Scientist: The target is UPF0125 protein CO611_07450, from Xanthomonadaceae: MKIEMLAVWPERVQSQTLTLADGATVADALAASTLARDFPLAGMAIFGKRVTETTVLHEGDRLELLRALLADPKQSRRKRAEAAQAEKTAKNKDRR

The starting antibody Fv, numbered sequentially along each chain, is: VH: QVQLVQSGAEVKKPGSSVKVSCKASGYDFLSSSISWVRQAPGQGLEYLGYILPVAGLPNYNDKFKGRVTITADKSTSTAYMELSSLRSEDTAVYYCARFEDGEVDEDTDVWGQGTMVTVSS VL: DVVMTQSPLSLPVTLGQPASISCRSSQSFPKSHANRRFYWFQQRPGQSPRRLIYKASTRASGVPDRFSGSGSGTDFTLKISRVEAEDVGVYYCMQEVKSTMTFGQGTKLEIK

Co-folded model of the target and the binder:
Amino acid sequence: MKIEMLAVWPERVQSQTLTLADGATVADALAASTLARDFPLAGMAIFGKRVTETTVLHEGDRLELLRALLADPKQSRRKRAEAAQAEKTAKNKDRR
Amino acid sequence: QVQLVQSGAEVKKPGSSVKVSCKASGYDFLSSSISWVRQAPGQGLEYLGYILPVAGLPNYNDKFKGRVTITADKSTSTAYMELSSLRSEDTAVYYCARFEDGEVDEDTDVWGQGTMVTVSS
Amino acid sequence: DVVMTQSPLSLPVTLGQPASISCRSSQSFPKSHANRRFYWFQQRPGQSPRRLIYKASTRASGVPDRFSGSGSGTDFTLKISRVEAEDVGVYYCMQEVKSTMTFGQGTKLEIK
Repeated sequence: MKIEMLAVWPERVQSQTLTLADGATVADALAASTLARDFPLAGMAIFGKRVTETTVLHEGDRLELLRALLADPKQSRRKRAEAAQAEKTAKNKDRR
Repeated sequence: QVQLVQSGAEVKKPGSSVKVSCKASGYDFLSSSISWVRQAPGQGLEYLGYILPVAGLPNYNDKFKGRVTITADKSTSTAYMELSSLRSEDTAVYYCARFEDGEVDEDTDVWGQGTMVTVSS
Repeated sequence: DVVMTQSPLSLPVTLGQPASISCRSSQSFPKSHANRRFYWFQQRPGQSPRRLIYKASTRASGVPDRFSGSGSGTDFTLKISRVEAEDVGVYYCMQEVKSTMTFGQGTKLEIK
């Protein structure tokens, strides 16, 4: 089955399509994902409803990764700055 | 108590826009979705879309061909639904609603009181 | 597009008797998918809708046990074991498909 995973950052959204076995859970999706590795995960939702790691996934699900609602503003700004710098560096390499 | 309180009834002309507000209280507004559903007089329920406010990213019913815009204002705990290029068939009661299926917290079903939007010349 | 078809559209019932409402989805899904995404709603006269059943068979909080949901695949049923006067209203099935909600046409329940 195919699902979409969204990592929801303050000013951007990263997405990844995952192909999982039928009957896979949210935990299986998190283990298979590269987006979840560095995401400060505090919650998850499917179709806007909160779910847990034991929730079974279905074809076409959009798994939304949520960070802490009271996240430190300094840390959030730093992570945005780091992401913007990485994107800028990647663009410069592509222009060789 | 969890409440969703909507803005008052509106009368609009064809071709104009309407923006309905939905003010939430009694729960964590940022971590729970707000869905929008409408009901034309004597008709059934029709889904418009939802927003998860912490994401700021809405999801829409494609039927409305980009005429609907759903937003959230975190500072006022208020969701908005704007419908543009109004037609007479857009005359309906517009509801906001919050659902949870008991996976994380207890199941929840809260609806706003509805906002009547009348489109007439 | 998915179409949800309810039957009957009008349901007159004698007080205290059972009632049954059917809903059929036009699109077949694997049984493991359909039940989780299936709901029943009630709308009493002059009121906002309320959820009765989610996940095809789980009663929502505060819903009396005379309401039950069943079914799988494409065919779903809402039952009321003994109709009470407060049960008058319109009942809608709903399925979440492709990141949208699709409602049935509604079934109007009346006391005869």

Colleague: All structures and effects on binding here are computed predictions, not measurements.

Scientist: What does heavy-chain D101L/light-chain R36N do?

Colleague: Predicted affinity decreases sharply. Originally, heavy-chain Asp101 rests against target Lys49, and light-chain Arg36 hydrogen-bonds to the target's Val56 backbone. The variant cannot be placed reliably. Removing an acid beside a lysine may hurt, but this pair cannot separate the two mutations.

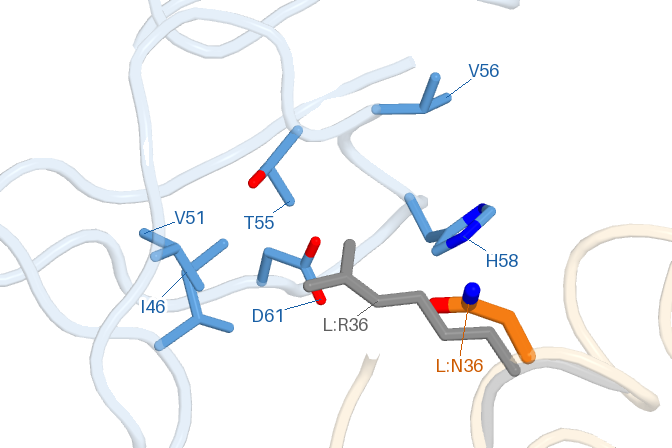
Light-chain R36N is overlaid on the earlier pose, with the old side chain gray, the new one orange and target residues, including Val56 and His58, blue. Throughout, dashed lines are the polar contacts of just the one model drawn; some don't hold up in repeat predictions, and the text doesn't count them.

Scientist: And heavy-chain V104L/light-chain R36N?

Colleague: Predicted affinity is essentially unchanged. Heavy-chain Val104 touches target Arg50 and Val51, while leucine keeps only Arg50. Light-chain Asn36 loses the backbone hydrogen bond, but the binder shifts, bringing light-chain His33 against target Val56 and light-chain Arg37 against target His58, perhaps in compensation. The start remains the running best.

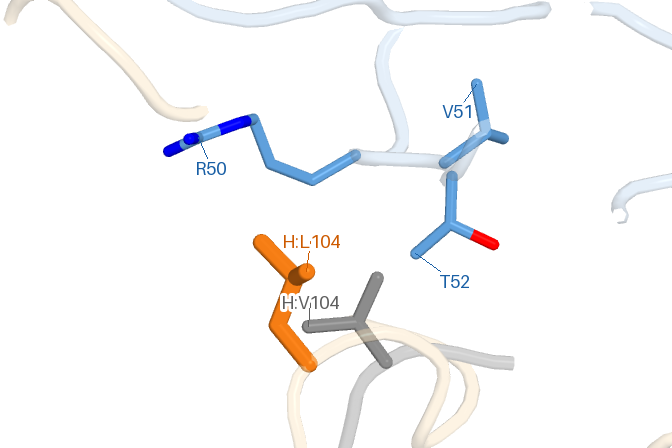
Heavy-chain V104L is shown with target Arg50, Val51 and Thr52.

Scientist: What about heavy-chain A55W/light-chain Y39E?

Colleague: Predicted affinity holds level, so neither is kept. Heavy-chain Ala55 touches only target Val8; tryptophan adds Leu6, Glu64 and a hydrogen bond to the Leu65 backbone. Target Lys49, which light-chain Tyr39 only grazes, gains salt bridges to the new glutamate and heavy-chain Asp101. However, it loses its bridge to light-chain Glu96 and sits near the positive light-chain Arg51, so gains and costs may cancel.

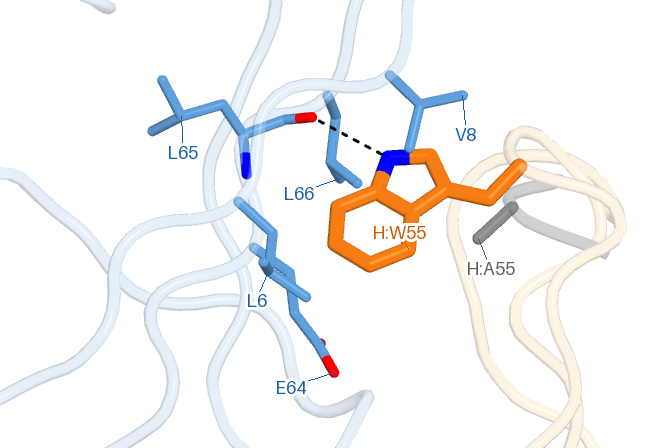
Heavy-chain A55W is shown with target Leu6, Val8, Glu64 and Leu65.

Scientist: How does heavy-chain S31D fare?

Colleague: There is no real change in predicted affinity. The serine lies against target Leu69, whereas the aspartate only brushes target Arg50, forming no salt bridge. Serine stays.

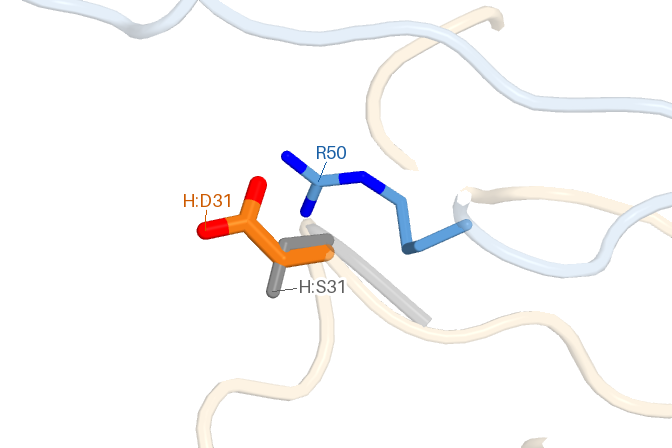
Heavy-chain S31D appears near target Arg50, with the old binder overlaid on the new pose.

Scientist: And heavy-chain V104E/light-chain S99Y?

Colleague: Predicted affinity decreases steeply. The valine contacts target Arg50 and Val51, and the serine contacts target Phe47, but their replacements have no dependable modelled arrangement. Charge at a packing position, a bulky ring, or both could be responsible.

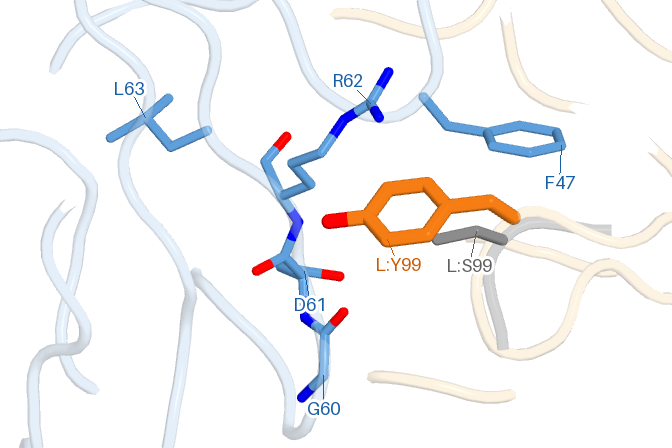
Light-chain S99Y is overlaid on the earlier pose near target Phe47, Asp61 and Arg62.

Scientist: What happens with heavy-chain D101M?

Colleague: It brings a large decrease in predicted affinity, and the binder's position becomes uncertain. Methionine, like leucine earlier, replaces the aspartate beside target Lys49 with a hydrophobic side chain. This suggests that a small acid suits that positive neighbour.

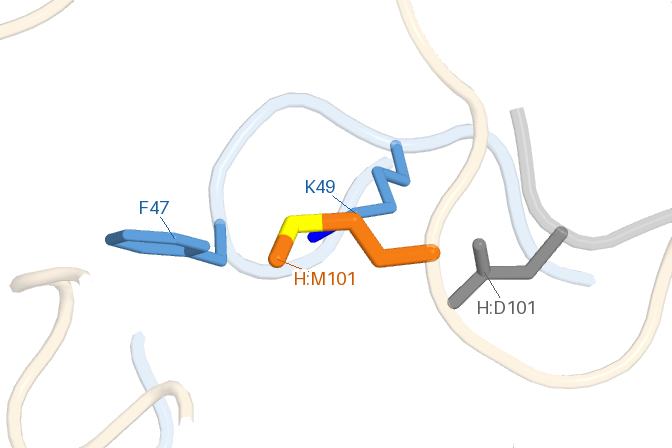
Heavy-chain D101M is overlaid on the earlier pose beside target Phe47 and Lys49.

Scientist: And light-chain E96M?

Colleague: Predicted affinity decreases. Methionine still touches target Phe47 and Lys49 but cannot make glutamate's salt bridge to the lysine. The binder also shifts, losing heavy-chain contacts with target Val8, Val51 and the Arg50 backbone. The acid may help orient the whole interface.

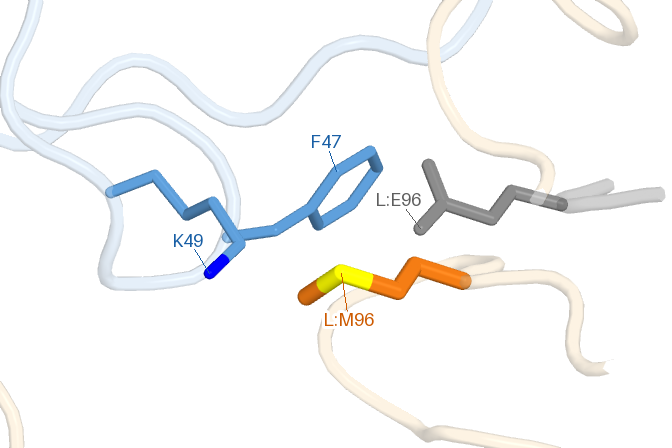
Light-chain E96M is shown with target Phe47 and Lys49.

Scientist: What does heavy-chain V104K give?

Colleague: Predicted affinity decreases greatly. Valine's packing against target Arg50 and Val51 gives way to an unreliable placement. Variants with either charge here fare badly while leucine is tolerated, so the site probably prefers a nonpolar side chain.

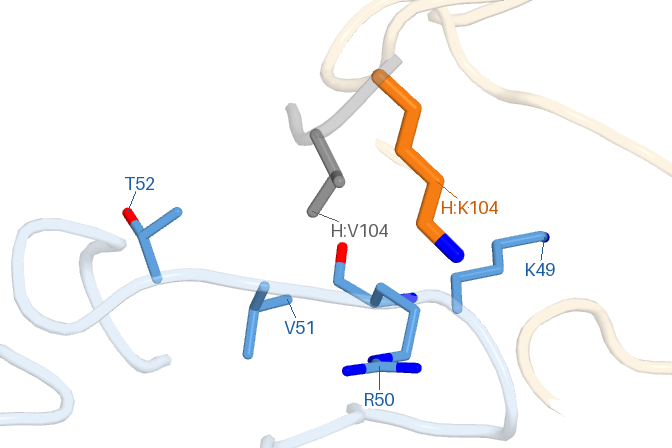
Heavy-chain V104K is shown with target Lys49, Arg50, Val51 and Thr52.

Scientist: How about heavy-chain S32Y/V104L?

Colleague: Predicted affinity increases, making this the running best. Heavy-chain Ser32 has no stable contact, but tyrosine lies against target Arg50. Leucine also touches Arg50, exchanging target Val51 for Thr52. Heavy-chain Ser31 and Tyr50 gain hydrogen bonds to target Arg50 and the Phe47 backbone, respectively, though some packing elsewhere is lost. An aromatic ring suits arginine's broad side chain, and the earlier V104L variant is neutral, so tyrosine plausibly contributes, but it is not isolated.

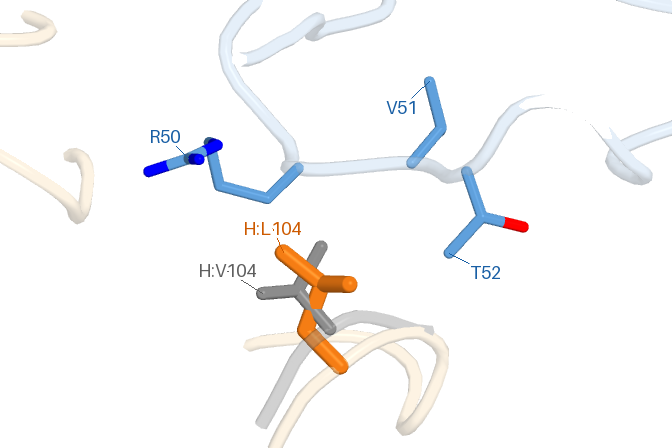
Heavy-chain V104L is shown beside target Arg50, Val51 and Thr52.

Scientist: From there, what does heavy-chain L52I/E100Q do?

Colleague: The pair decreases predicted affinity. Isoleucine keeps leucine's contacts with target Gly48 and Leu66. Glutamine keeps glutamate's hydrogen bond to the target's Arg50 backbone but leans on Arg50 instead of Lys49, which heavy-chain Phe99 also leaves. Losing negative charge beside these basic residues may be the cost, though both mutations could matter.

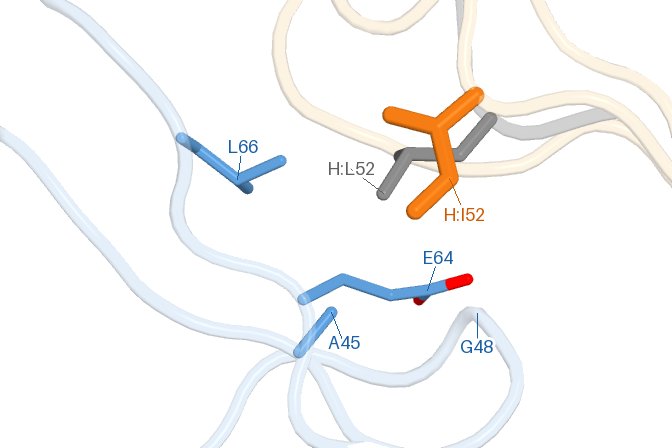
Heavy-chain L52I is shown with target Gly48, Glu64 and Leu66.

Scientist: And light-chain R36N/S99M?

Colleague: Predicted affinity stays about the same, and neither is kept. In the running best, light-chain Arg36 hydrogen-bonds to target His58 and pairs with Asp61; asparagine loses both interactions. Methionine lies against target Phe47, Asp61 and Arg62, where serine makes little contact. The binder shifts, however, and heavy-chain Tyr32 leaves target Arg50, so this looks like an even trade.

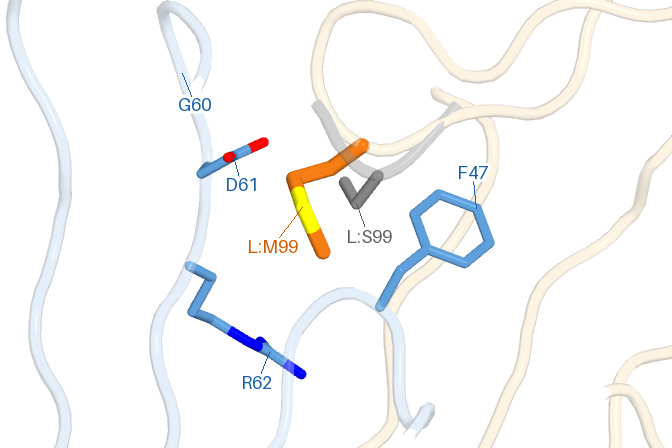
Light-chain S99M appears with target Phe47, Asp61 and Arg62, with the old binder overlaid on the new pose.

Scientist: What about heavy-chain L52W/light-chain S99P?

Colleague: Here predicted affinity decreases. Tryptophan extends beyond leucine's contacts to target Ala45, Arg50 and Glu64, while proline loses serine's faint touch on the target. The binder moves, separating heavy-chain Tyr32 from target Arg50 and heavy-chain Val54 from target Leu66. The large ring may displace its neighbours, although proline could contribute too.

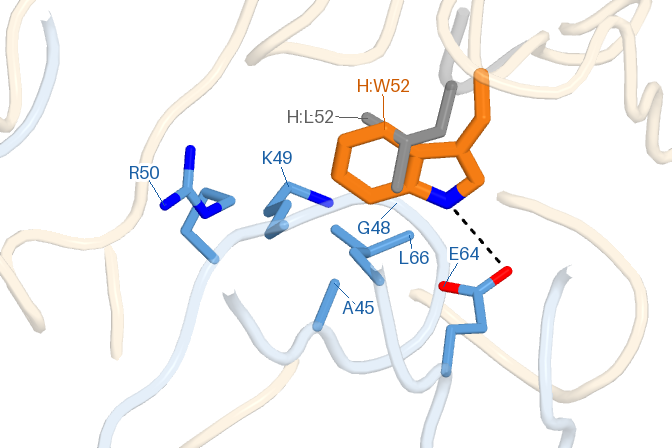
Heavy-chain L52W appears with target Ala45, Arg50, Glu64 and Leu66, with the old binder overlaid on the new pose.

Scientist: And heavy-chain L52I/E106D?

Colleague: Predicted affinity increases, and both join the running best. Isoleucine retains target Gly48 and Leu66, and neither acid at heavy-chain position 106 has a lasting target contact. Heavy-chain Tyr50 swaps its hydrogen bond from the target's Phe47 backbone to Glu64, and heavy-chain Ser33 regains packing against target Gly48. Similar changes accompany L52I/E100Q, so the contacts do not explain the gain.

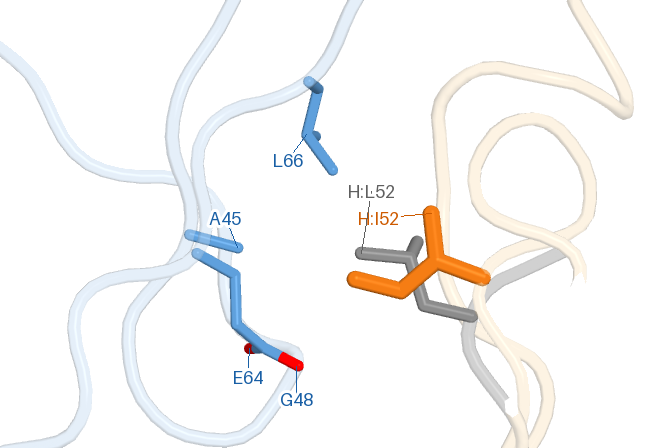
Heavy-chain L52I is shown beside target Ala45, Gly48, Glu64 and Leu66.

Scientist: How does heavy-chain G102E/light-chain S99N fare?

Colleague: Predicted affinity decreases sharply, leaving no trustworthy structure. Beforehand, the glycine has no stable target contact, while the serine touches target Phe47 and hydrogen-bonds to Arg62. Glycine may permit a loop shape that glutamate disfavors, but an effect of asparagine cannot be excluded.

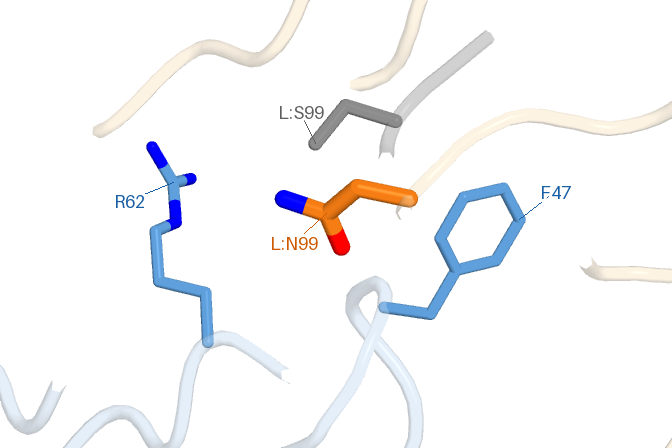
Light-chain S99N is shown with target Phe47 and Arg62.

Scientist: What does heavy-chain A55M do?

Colleague: It increases predicted affinity and becomes the running best. Alanine reaches only target Val8, whereas methionine spans Leu6, Val8, Glu64 and Leu66. Its flexible chain probably fits this largely hydrophobic strand surface well. Tryptophan reaches the same area without a gain, but alongside another mutation. The increase comes despite light-chain Glu96 losing its salt bridge to target Lys49.

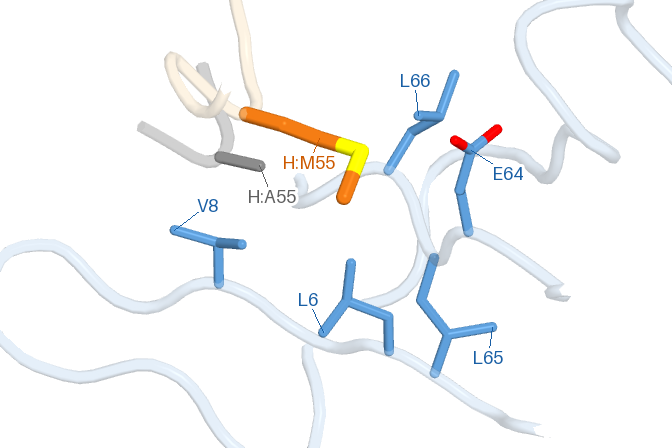
Heavy-chain A55M is shown with target Leu6, Val8, Glu64 and Leu66.

Scientist: And light-chain H33R/K98Q?

Colleague: Predicted affinity hardly moves, so neither is kept. Arginine preserves histidine's contact with target His58 and adds a hydrogen bond to the Glu59 backbone. Glutamine grazes target Phe47, where lysine has no stable contact. The new bond may simply replace one with water.

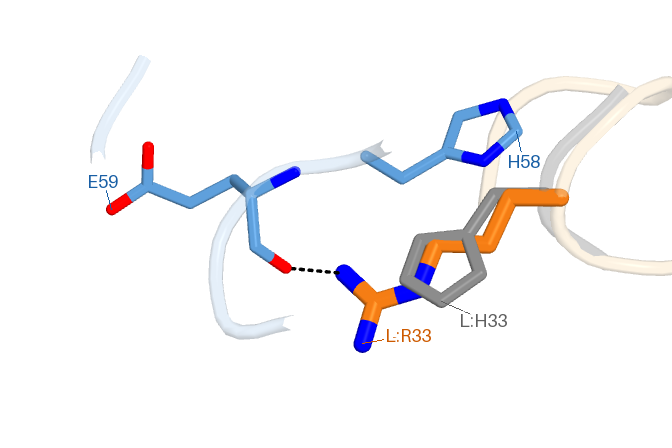
Light-chain H33R is shown with target His58 and Glu59.

Scientist: What about light-chain K98Q alone?

Colleague: Predicted affinity is much the same. Unlike lysine, glutamine settles against target Phe47, but that contact apparently adds little. The running best stands.

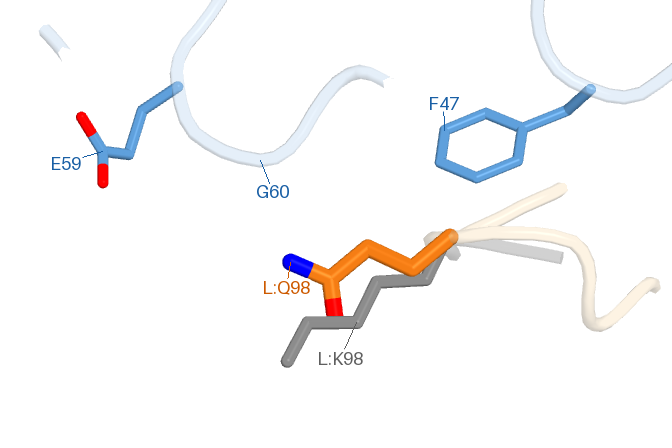
Light-chain K98Q is shown with target Phe47, Glu59 and Gly60.

Scientist: And light-chain S99F?

Colleague: It leaves predicted affinity about level and is not kept. Phenylalanine trades serine's contact with target Phe47 for Arg62. Light-chain Glu96 regains its salt bridge to target Lys49, again suggesting that this bridge alone is not decisive.

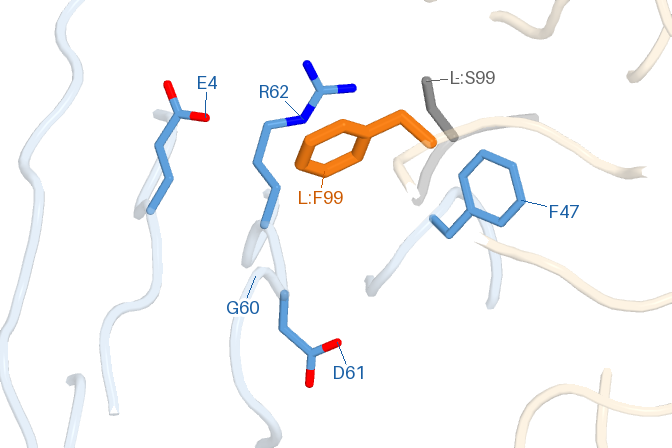
Light-chain S99F is shown with target Phe47, Asp61 and Arg62.

Scientist: Which design is best overall?

Colleague: Heavy-chain S32Y/L52I/A55M/V104L/E106D with the original light chain, whose predicted affinity is far above the start's: VH: QVQLVQSGAEVKKPGSSVKVSCKASGYDFLSYSISWVRQAPGQGLEYLGYIIPVMGLPNYNDKFKGRVTITADKSTSTAYMELSSLRSEDTAVYYCARFEDGELDDDTDVWGQGTMVTVSS VL: DVVMTQSPLSLPVTLGQPASISCRSSQSFPKSHANRRFYWFQQRPGQSPRRLIYKASTRASGVPDRFSGSGSGTDFTLKISRVEAEDVGVYYCMQEVKSTMTFGQGTKLEIK

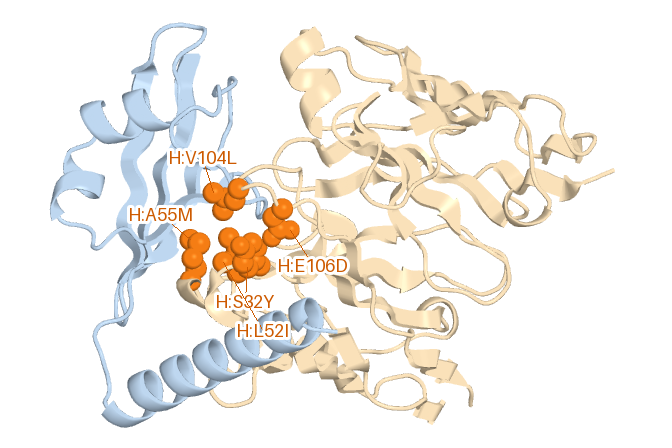
The whole final complex shows the target in pale blue, the binder in pale orange and the side chains that differ from the start as orange spheres.

Scientist: So what does this target want from a binder?

Colleague: The predictions favor a heavy chain that surrounds the target loop from Phe47 to Thr52. Aromatic Tyr32 and nonpolar Leu104 of that chain lie against target Arg50, while its acidic Glu100 and Asp101 sit by target Arg50 and Lys49. Heavy-chain Ser33 and Tyr50 hydrogen-bond to the target's Gly48 backbone, with the tyrosine also bonding to Arg62 and Glu64.

They also favor aliphatic side chains, heavy-chain Ile52, Val54, Met55 and Leu57, over target Leu6, Val8, Val13 and Leu66. Light-chain Arg36 and Arg37 supply positive charge for target Asp61, though the former seems replaceable, and light-chain position 96 prefers glutamate to methionine.

The predictions argue against hydrophobic replacements for heavy-chain Asp101 and charge at heavy-chain position 104. With less certainty, because the mutations come in pairs, they discourage neutralizing heavy-chain Glu100, replacing its Gly102 or putting tryptophan at its position 52. Extra contacts alone often bring no predicted gain, especially when existing ones are lost.